The target was a type II toxin-antitoxin system PemK/MazF family toxin from Chloroflexota, possibly one domain of it.

Target sequence: MPSTTIYKQGDILLVPFPYTDQSAIKRRPAVVLSSETYNRLHPDIILAPITSQITNRPDEVSLVDWQTAGLLKPGVVKPILSSFDATLVRRQLGKLSANDLQAVRAMFAQILDLNP

Starting antibody Fv (heavy chain H:, light chain L:, each numbered sequentially; target residues carry no prefix): VH: EVQLVESGAEVKKPGASVKVSCKASGYTSTNSVAHWVRQAPGQRLEWMGWINPNFGTTKYSQKFQDRVTITRDTSASTAYMELSSLRSEDTAIYYCARDNIIVEDDDYTVVLLEMAYWGQGTLVTVSS VL: QSALTQPASVSGSPGQSITISCTGTSSDSFKYYLISWFQQHPGKAPKLMLYDDSKRPSGVSSRFSGSKSGNTASLTISGLQAEDEADYYCSSEIGNAPTVFGGGTKLTVL

Predicted structure:
């Protein structure tokens, strides 16, 4: 039986992401938002994409610690959630710092109206 | 410039083990995996496994998983492949290879050039 | 278990175009695979010629092109030259699955 990697919230993964125009599949970084418990029990993981466009919009998170997180250039976490088959993950690139993960969690709590 | 330098040729008896090293220089990406690929004389390429040098995680070909161990020493920028219980059929050239990872100018597209860099190969001869 | 099938040999004359095929076992999953092609001259390490089905690394001649349709990827060499005589391998990867090489194709330039 091959071993199964269990991803954690804040992990940065390289995933094949189809574009909406049905062009060739391209690989993009994305951050795991689903919990370890969810990821263990389900074939899918829930991801938010990272882009290189820095816009300073309040519903996006520009990553401060991108270099130590394993990214090759600065990135922005977009307010988009996608469910993705974990077997399609190409590589783990790294993981968010605690501060960047906290910012991403706060952004999604706000846009999804998830008050403590 | 990226260079992969493998350890020298080895002669082993059946039943022994061999450990081949692969030192990388000029390499800046910590997320690129190191592959081991072998080729017996006159035969096709056979993928043996890889290691992610940043996390130490490995994947092995089903054919070799019971006999191969791939490790790394990050301080020396070196990956190792150890093959145990050698047989005459294990006589081959053993290559290391590493990916190149590029981020393209458009919206954070990551390009993965699998096995973009290769060592010159290490001949392992298994004879009595 | 090999997932990639290549013809054992192909041949062509100088100046002609030739195509080497690389066929997977399932067209539905094969479209998610990104195919690489390697050239290997005798006694040398392999050289990456194409990645992501059709893209060329810096320094690889535009005579080498690639395509993928259904469950078959193809390497095409135009303007065939004597130096193109070599073994050619396709490879694929998907997710964290192990990398697989095809069986290889010997190209002879007559």
């Amino acid at each position: 039986m091959p071993s199964t990697t269990i991803y954690k919230q804040g992990d940065i993964l390289l995933v094949p992401f189809p574009y909406t125009d049905q062009s060739a599949i391209k690989r993009r970084p994305a951050v795991v938002l689903s919990s370890e418990t969810y990821n263990r029990l389900h074939p899918d993981i829930i991801l938010a994409p990272i882009t290189s466009q820095i816009t300073n919009r309040p519903d996006e998170v520009s990553l401060v610690d991108w270099q130590t997180a394993g990214l090759l250039k600065p990135g922005v976490v977009k307010p988009i959630l996608s469910s993705f088959d974990a077997t399609l993950v190409r590589r783990q690139l790294g993981k968010l710092s605690a501060n960047d993960l906290q910012a991403v969690r706060a952004m999604f709590a706000q846009i999804l109206d998830l008050n403590p | 410039e990226v260079q992969l330098v493998e350890s020298g040729a080895e002669v082993k008896k059946p039943g022994a083990s061999v450990k081949v090293s692969c030192k990388a220089s000029g390499y800046t990406s910590t997320n690129s995996v190191a592959h081991w690929v072998r080729q017996a004389p006159g035969q096709r390429l056979e993928w043996m496994g890889w290691i992610n040098p940043n996390f130490g995680t490995t994947k092995y070909s089903q054919k070799f998983q019971d006999r191969v161990t791939i490790t790394r020493d990050t301080s020396a920028s070196t990956a190792y492949m150890e093959l145990s219980s050698l047989r005459s059929e294990d006589t081959a050239i053993y290559y290391c290879a590493r990916d190149n990872i590029i981020v393209e100018d458009d919206d954070y597209t990551v390009v993965l050039l699998e096995m973009a860099y290769w060592g010159q190969g290490t001949l392992v001869t298994v004879s009595s | 278990q090999s997932a990639l099938t290549q013809p054992a040999s192909v041949s062509g004359s100088p100046g002609q175009s030739i195509t080497i095929s690389c066929t997977g076992t399932s067209s539905d999953s094969f479209k998610y695979y990104l195919i690489s092609w390697f050239q290997q001259h005798p006694g040398k390490a392999p050289k990456l010629m194409l990645y992501d089905d059709s893209k060329r690394p810096s320094g690889v001649s535009s005579r080498f092109s690639g395509s993928k349709s259904g469950n078959t990827a193809s390497l095409t060499i135009s303007g065939l030259q004597a130096e193109d005589e070599a073994d050619y391998y396709c490879s694929s990867e998907i997710g964290n699955a192990p990398t697989v090489f095809g069986g290889g194709t010997k190209l002879t330039v007559l």

All structures and binding effects were computed, not measured.

The first mutant combined H:p.Phe55Leu (CDR-H2), H:p.Val110Ile (CDR-H3), and L:p.Glu93Asp and L:p.Ala97Glu (CDR-L3). H:Phe55 had rested on Gly94, H:Val110 had touched Leu14 and hydrogen-bonded backbone to backbone with Arg27, L:Glu93 had paired with Arg90 and Arg91, and L:Ala97 had no steady partner. The set was predicted to enhance affinity and became the current lead. H:Leu55 added Gln92, H:Ile110 added Pro29, L:Asp93 kept both salt bridges, and L:Glu97 stayed free. Fuller packing may have helped, though no mutation could be credited individually.

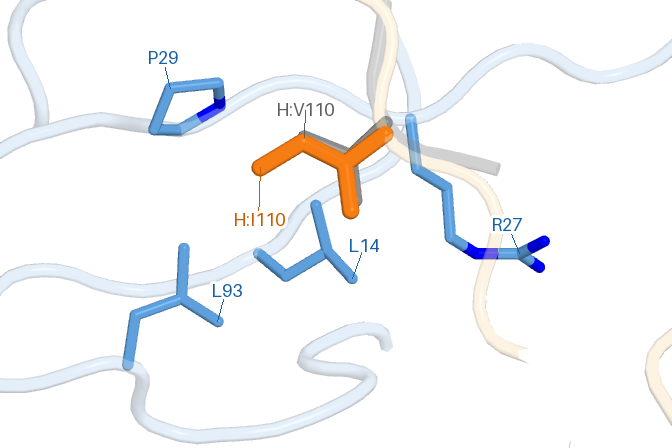
H:p.Val110Ile with Leu14, Arg27, Pro29 and Leu93; the old side chain is gray, the new one orange and target residues blue. The close-ups each come from a single predicted structure, whose polar contacts are dashed; only those that persist from model to model count as bonds in the text.

The next mutant carried H:p.Leu112Phe in CDR-H3 and L:p.Asp93Phe, L:p.Gly95Arg and L:p.Asn96Ile in CDR-L3. H:Leu112 had leaned on Arg91, L:Asp93 had bridged Arg90 and Arg91, L:Gly95 had grazed Val89 through Arg91, and L:Asn96 had hydrogen-bonded to Tyr7. Predicted affinity fell sharply. H:Phe112 reached Leu14 and L:Arg95 met Thr87, but both salt bridges and the Tyr7 bond disappeared. Removing an acid and adding a base beside two arginines was probably costly.

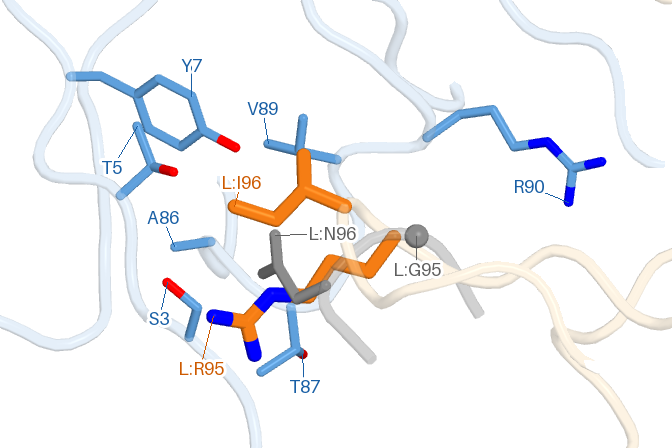
L:p.Asn96Ile and L:p.Gly95Arg near Tyr7, Thr87, Val89 and Arg90.

H:p.Asn52Arg altered a CDR-H2 residue that hydrogen-bonded to the Gln92 backbone. The modelled association was on par with the current lead, which was retained. The arginine kept that bond and packed against Gln92, but its charge lay close to Arg91, so the effects may have cancelled.

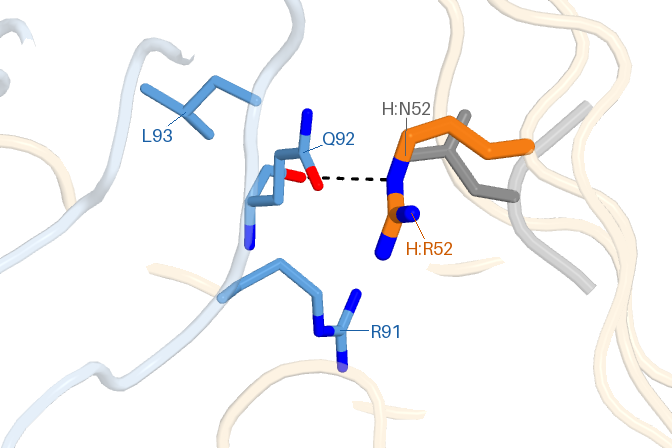
H:p.Asn52Arg beside Arg91, Gln92 and Leu93.

H:p.Asp99Trp, H:p.Asp106Gln and H:p.Thr109Asp in CDR-H3 came with L:p.Leu34Tyr in CDR-L1. H:Asp99 had paired with Arg91, H:Asp106 had no stable contact, H:Thr109 had touched Lys26, and L:Leu34 had touched Arg90. The predicted interface was about as stable as before, and none was kept. H:Trp99 lay against Arg91, H:Asp109 formed salt bridges with Lys26 and Arg28, and L:Tyr34 hydrogen-bonded to Arg27. These gains perhaps offset the lost pairings of H:Asp99 with Arg91 and L:Asp93 with Arg90.

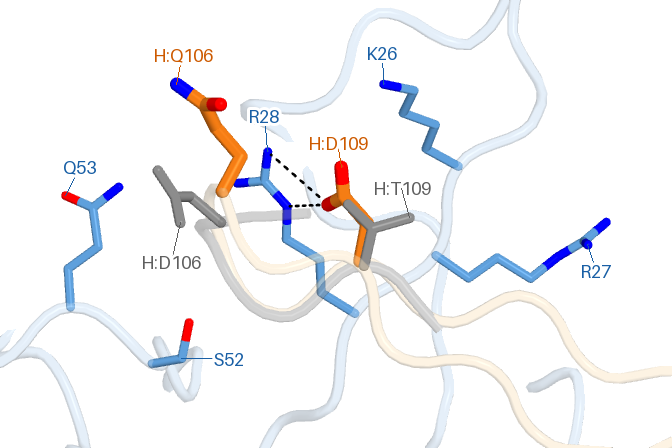
H:p.Thr109Asp and H:p.Asp106Gln with Lys26, Arg28, Ser52 and Gln53.

Another mutant joined H:p.Asn31Leu and H:p.Val33Pro (CDR-H1) to H:p.Leu112Gly and L:p.Asp52Asn (CDR-L2). H:Asn31 had bonded to the Gly70 backbone, H:Leu112 had packed against Arg91, and H:Val33 and L:Asp52 had only brushed Arg91 and Arg90, respectively. It was predicted to engage the target less strongly than the current lead. H:Leu31 spread over Gly70, Leu71 and Leu72 without the hydrogen bond, and H:Pro33 met Arg91, but H:Gly112 and L:Asn52 held nothing and L:Asp93 released Arg90. Thinner coverage of the arginines plausibly outweighed the new packing.

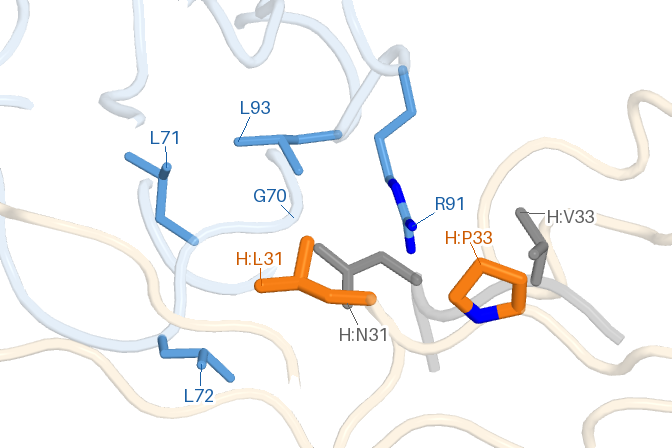
H:p.Asn31Leu and H:p.Val33Pro with Gly70, Leu71, Leu72, Arg91 and Leu93.

H:p.Ile110Lys changed the residue seated on Leu14 and Pro29. It was predicted to be highly unfavorable for binding. The lysine kept those contacts and the Arg27 backbone bond, and even reached Leu93, while H:Ile101 lost Leu72. The likely penalty was a positive charge buried among hydrophobic side chains on an already basic surface.

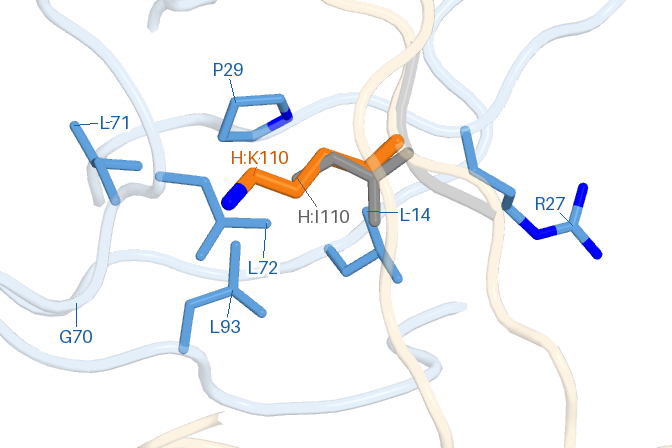
H:p.Ile110Lys among Leu14, Arg27, Pro29, Leu72 and Leu93.

H:p.Asp107Tyr replaced a CDR-H3 residue whose backbone bonded to Arg28. The model treated it as affinity-neutral, and it was not kept. The ring lay against Arg28 and Gln53, apparently a fair exchange for the lost bond and charge.

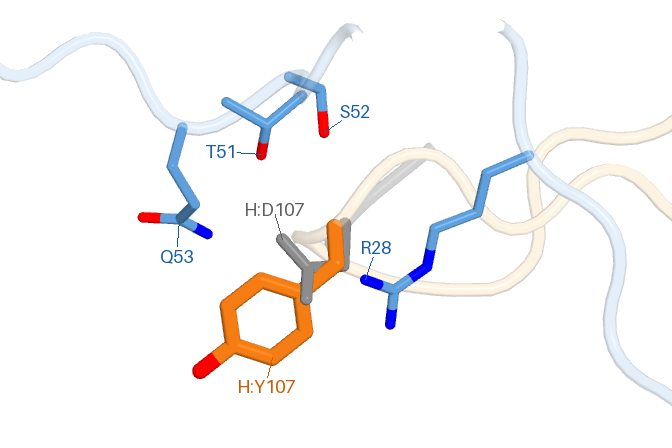
H:p.Asp107Tyr with Arg28, Thr51, Ser52 and Gln53.

H:p.Tyr108Ile was combined with H:p.Leu112Tyr and L:p.Leu34Trp. H:Tyr108, in CDR-H3, had nestled among Pro29, Ile50, Thr51, Ser52, Leu71 and Lys73, bonding to the backbone of Leu72 and Lys73; the two leucines had touched Arg91 and Arg90, respectively. Computed affinity dropped steeply. The pose shifted and H:Ile108 touched only Tyr19 and Arg28, although both new aromatics gained contacts. Isoleucine lacks tyrosine's reach and hydroxyl, so an emptied pocket was a likely cause, but the added bulk could also have displaced the antibody.

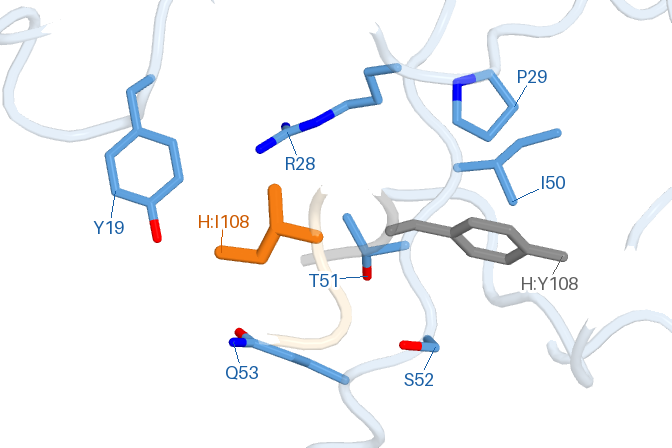
H:p.Tyr108Ile with Tyr19, Arg28, Pro29, Ile50, Thr51 and Ser52.

H:p.Asn52Arg returned alongside H:p.Ile101Leu and H:p.Asp107Glu in CDR-H3. The old residues had contacted the Gln92 backbone, Leu72 and Arg28, respectively. The predicted association was favored over the current lead, and all three were carried forward. H:Arg52 again packed on Gln92, H:Leu101 stayed on Leu72, and H:Glu107 added packing and a salt bridge with Arg28. Nearby, H:Asp105 paired with Lys26, and H:Asp106 and H:Tyr108 made backbone bonds to Ser52. Since H:Arg52 alone had been neutral, the glutamate's longer reach was an attractive explanation, though it was not tested separately.

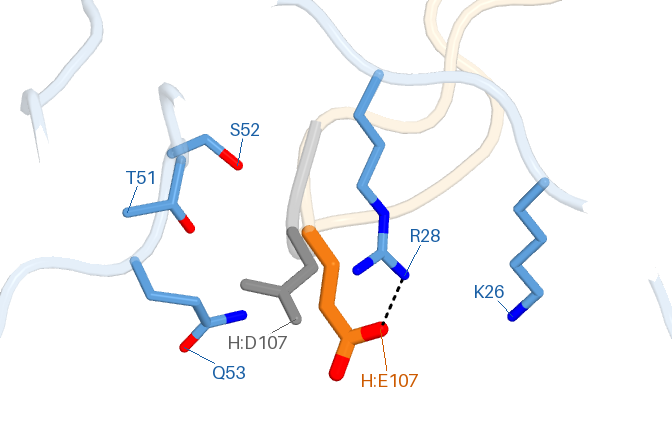
H:p.Asp107Glu with Lys26, Arg28, Ser52 and Gln53.

The following mutant contained H:p.Ser29Asp (CDR-H1), H:p.Ile110Pro, L:p.Leu34Ile and L:p.Gly95Lys. H:Ser29 had skimmed Leu72, H:Ile110 had held Leu14, Pro29, Leu72 and the Arg27 backbone, L:Leu34 had touched Arg90, and L:Gly95 now bonded to the backbone of Val89 and Arg90. The modelled interface was much less stable. Contacts at H:Asp29 and L:Ile34 were unchanged, but H:Pro110, which has no amide hydrogen, lost the Arg27 bond as well as Leu72. L:Lys95 gave up its backbone bonds and touched Thr87. Disrupted main-chain pairing in both loops probably did the damage.

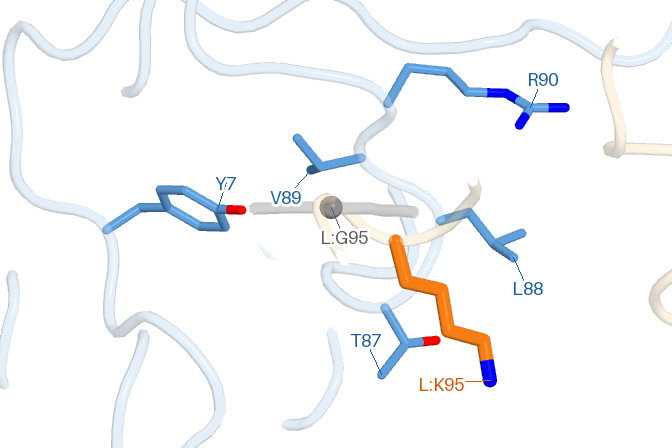
L:p.Gly95Lys with Thr87, Leu88, Val89 and Arg90.

L:p.Tyr32Asn shortened a CDR-L1 side chain lying on Leu88. The mutant was predicted to engage the target about as strongly as the current lead, which stayed in place. Asparagine still touched Leu88, suggesting that the ring was dispensable. The H:Asp105 salt bridge to Lys26 vanished without evident cost.

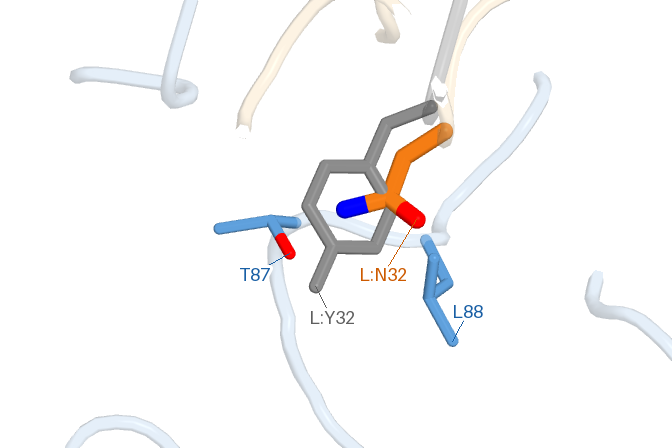
L:p.Tyr32Asn beside Thr87 and Leu88.

H:p.Asp105Lys, H:p.Tyr108Phe, H:p.Ile110Met and H:p.Leu112Lys all fell in CDR-H3. H:Asp105 had paired with Lys26, H:Tyr108 had filled its pocket, H:Ile110 had covered Leu14, Pro29 and Leu72, and H:Leu112 had lain across Leu14, Arg90 and Arg91. The combination was predicted to be very unfavorable for binding. No reliable binding mode emerged, so contacts could not explain the result. Two lysines facing a basic surface and the missing tyrosine hydroxyl were reasonable suspects.

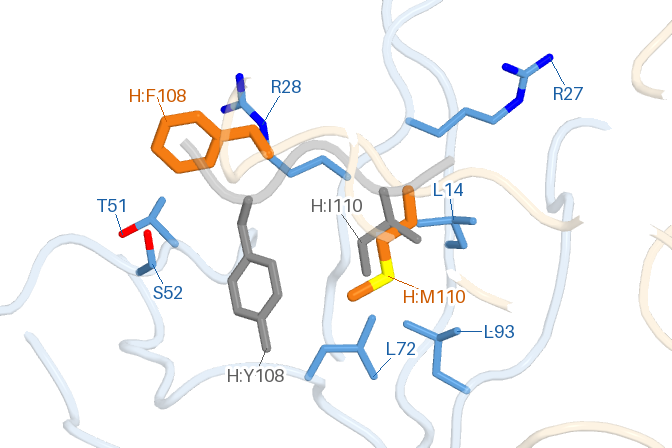
H:p.Tyr108Phe and H:p.Ile110Met with Leu14, Arg27, Thr51, Ser52 and Leu72.

H:p.His35Tyr (CDR-H1) was tried with L:p.Asp93Glu and L:p.Asn96Tyr. H:His35 had scarcely reached Arg91, L:Asp93 had bridged both arginines, and L:Asn96 had bonded to Tyr7. The set was computed to be affinity-neutral and was left behind. H:Tyr35 hydrogen-bonded to Arg91, L:Glu93 preserved both salt bridges, and L:Tyr96 exchanged Tyr7 for Thr87 and the Ala86 backbone. Either acid seemed adequate at L:93, and the Tyr7 bond looked replaceable.

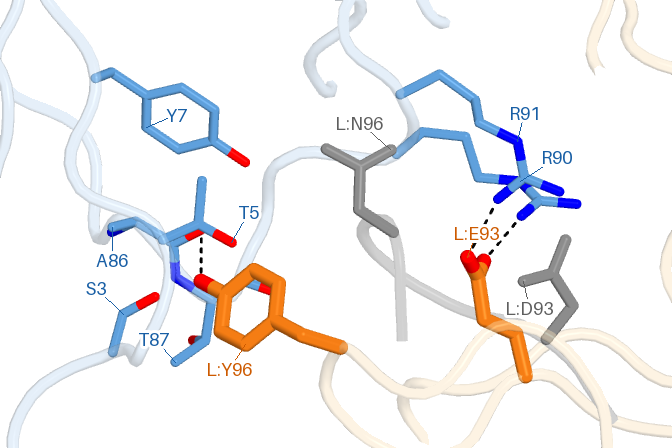
L:p.Asn96Tyr and L:p.Asp93Glu near Tyr7, Ala86, Thr87, Arg90 and Arg91, with the old binder laid onto the new pose.

L:p.Leu34Ser replaced the leucine resting on Arg90. Predicted affinity went up, and this mutant became the current lead. Serine kept the contact and added a hydrogen bond to Arg90. A small hydroxyl-bearing side chain probably suited the guanidinium group better than a hydrocarbon did.

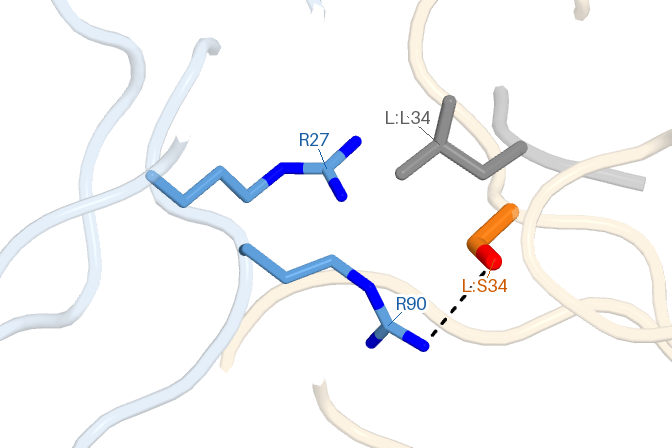
L:p.Leu34Ser with Arg27 and Arg90.

That mutant was the best overall, with a confidently modelled interface and predicted binding far better than at the start. It carried H:p.Asn52Arg, H:p.Phe55Leu, H:p.Ile101Leu, H:p.Asp107Glu, H:p.Val110Ile, L:p.Leu34Ser, L:p.Glu93Asp and L:p.Ala97Glu. In this model L:Glu97, initially unengaged, hydrogen-bonded to Ser3 and Thr4.

Final sequence: VH: EVQLVESGAEVKKPGASVKVSCKASGYTSTNSVAHWVRQAPGQRLEWMGWIRPNLGTTKYSQKFQDRVTITRDTSASTAYMELSSLRSEDTAIYYCARDNLIVEDDEYTIVLLEMAYWGQGTLVTVSS VL: QSALTQPASVSGSPGQSITISCTGTSSDSFKYYSISWFQQHPGKAPKLMLYDDSKRPSGVSSRFSGSKSGNTASLTISGLQAEDEADYYCSSDIGNEPTVFGGGTKLTVL

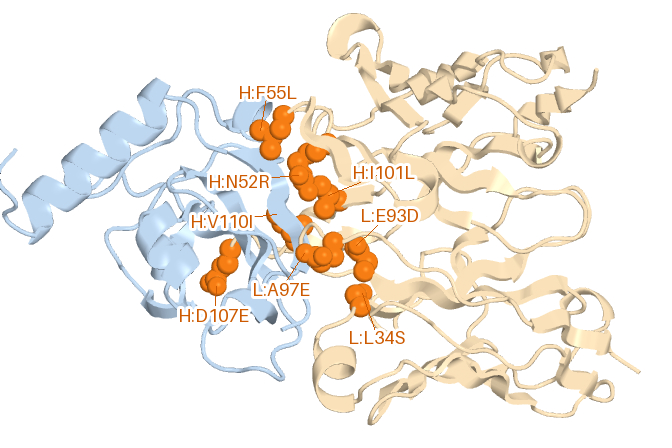
The whole final complex, with the target pale blue, the binder pale orange and side chains that differ from the start as orange spheres.

Overall, the predictions favored a hydrophobic CDR-H3 core ringed by acidic and polar groups. The core had tyrosine at H:108 in the pocket between Pro29, Ile50 and Leu71, a branched aliphatic residue at H:110 over Leu14 and Pro29 with its backbone free to pair with Arg27, and leucine at H:112 against Arg90 and Arg91. Around it, the preferred design placed glutamate at H:107 for Arg28, an acid at L:93 for Arg90 and Arg91, serine at L:34 for Arg90, and glycine at L:95 for backbone pairing. L:32 and H:52 were more tolerant, and H:107 also accepted tyrosine.

The clearest thing to avoid was lysine at H:110. The predictions also argued against proline there, basic residues at L:95, removing the L:93 acid, and replacing H:Tyr108 or H:Leu112, although those mutations were only ever assessed in combination with others.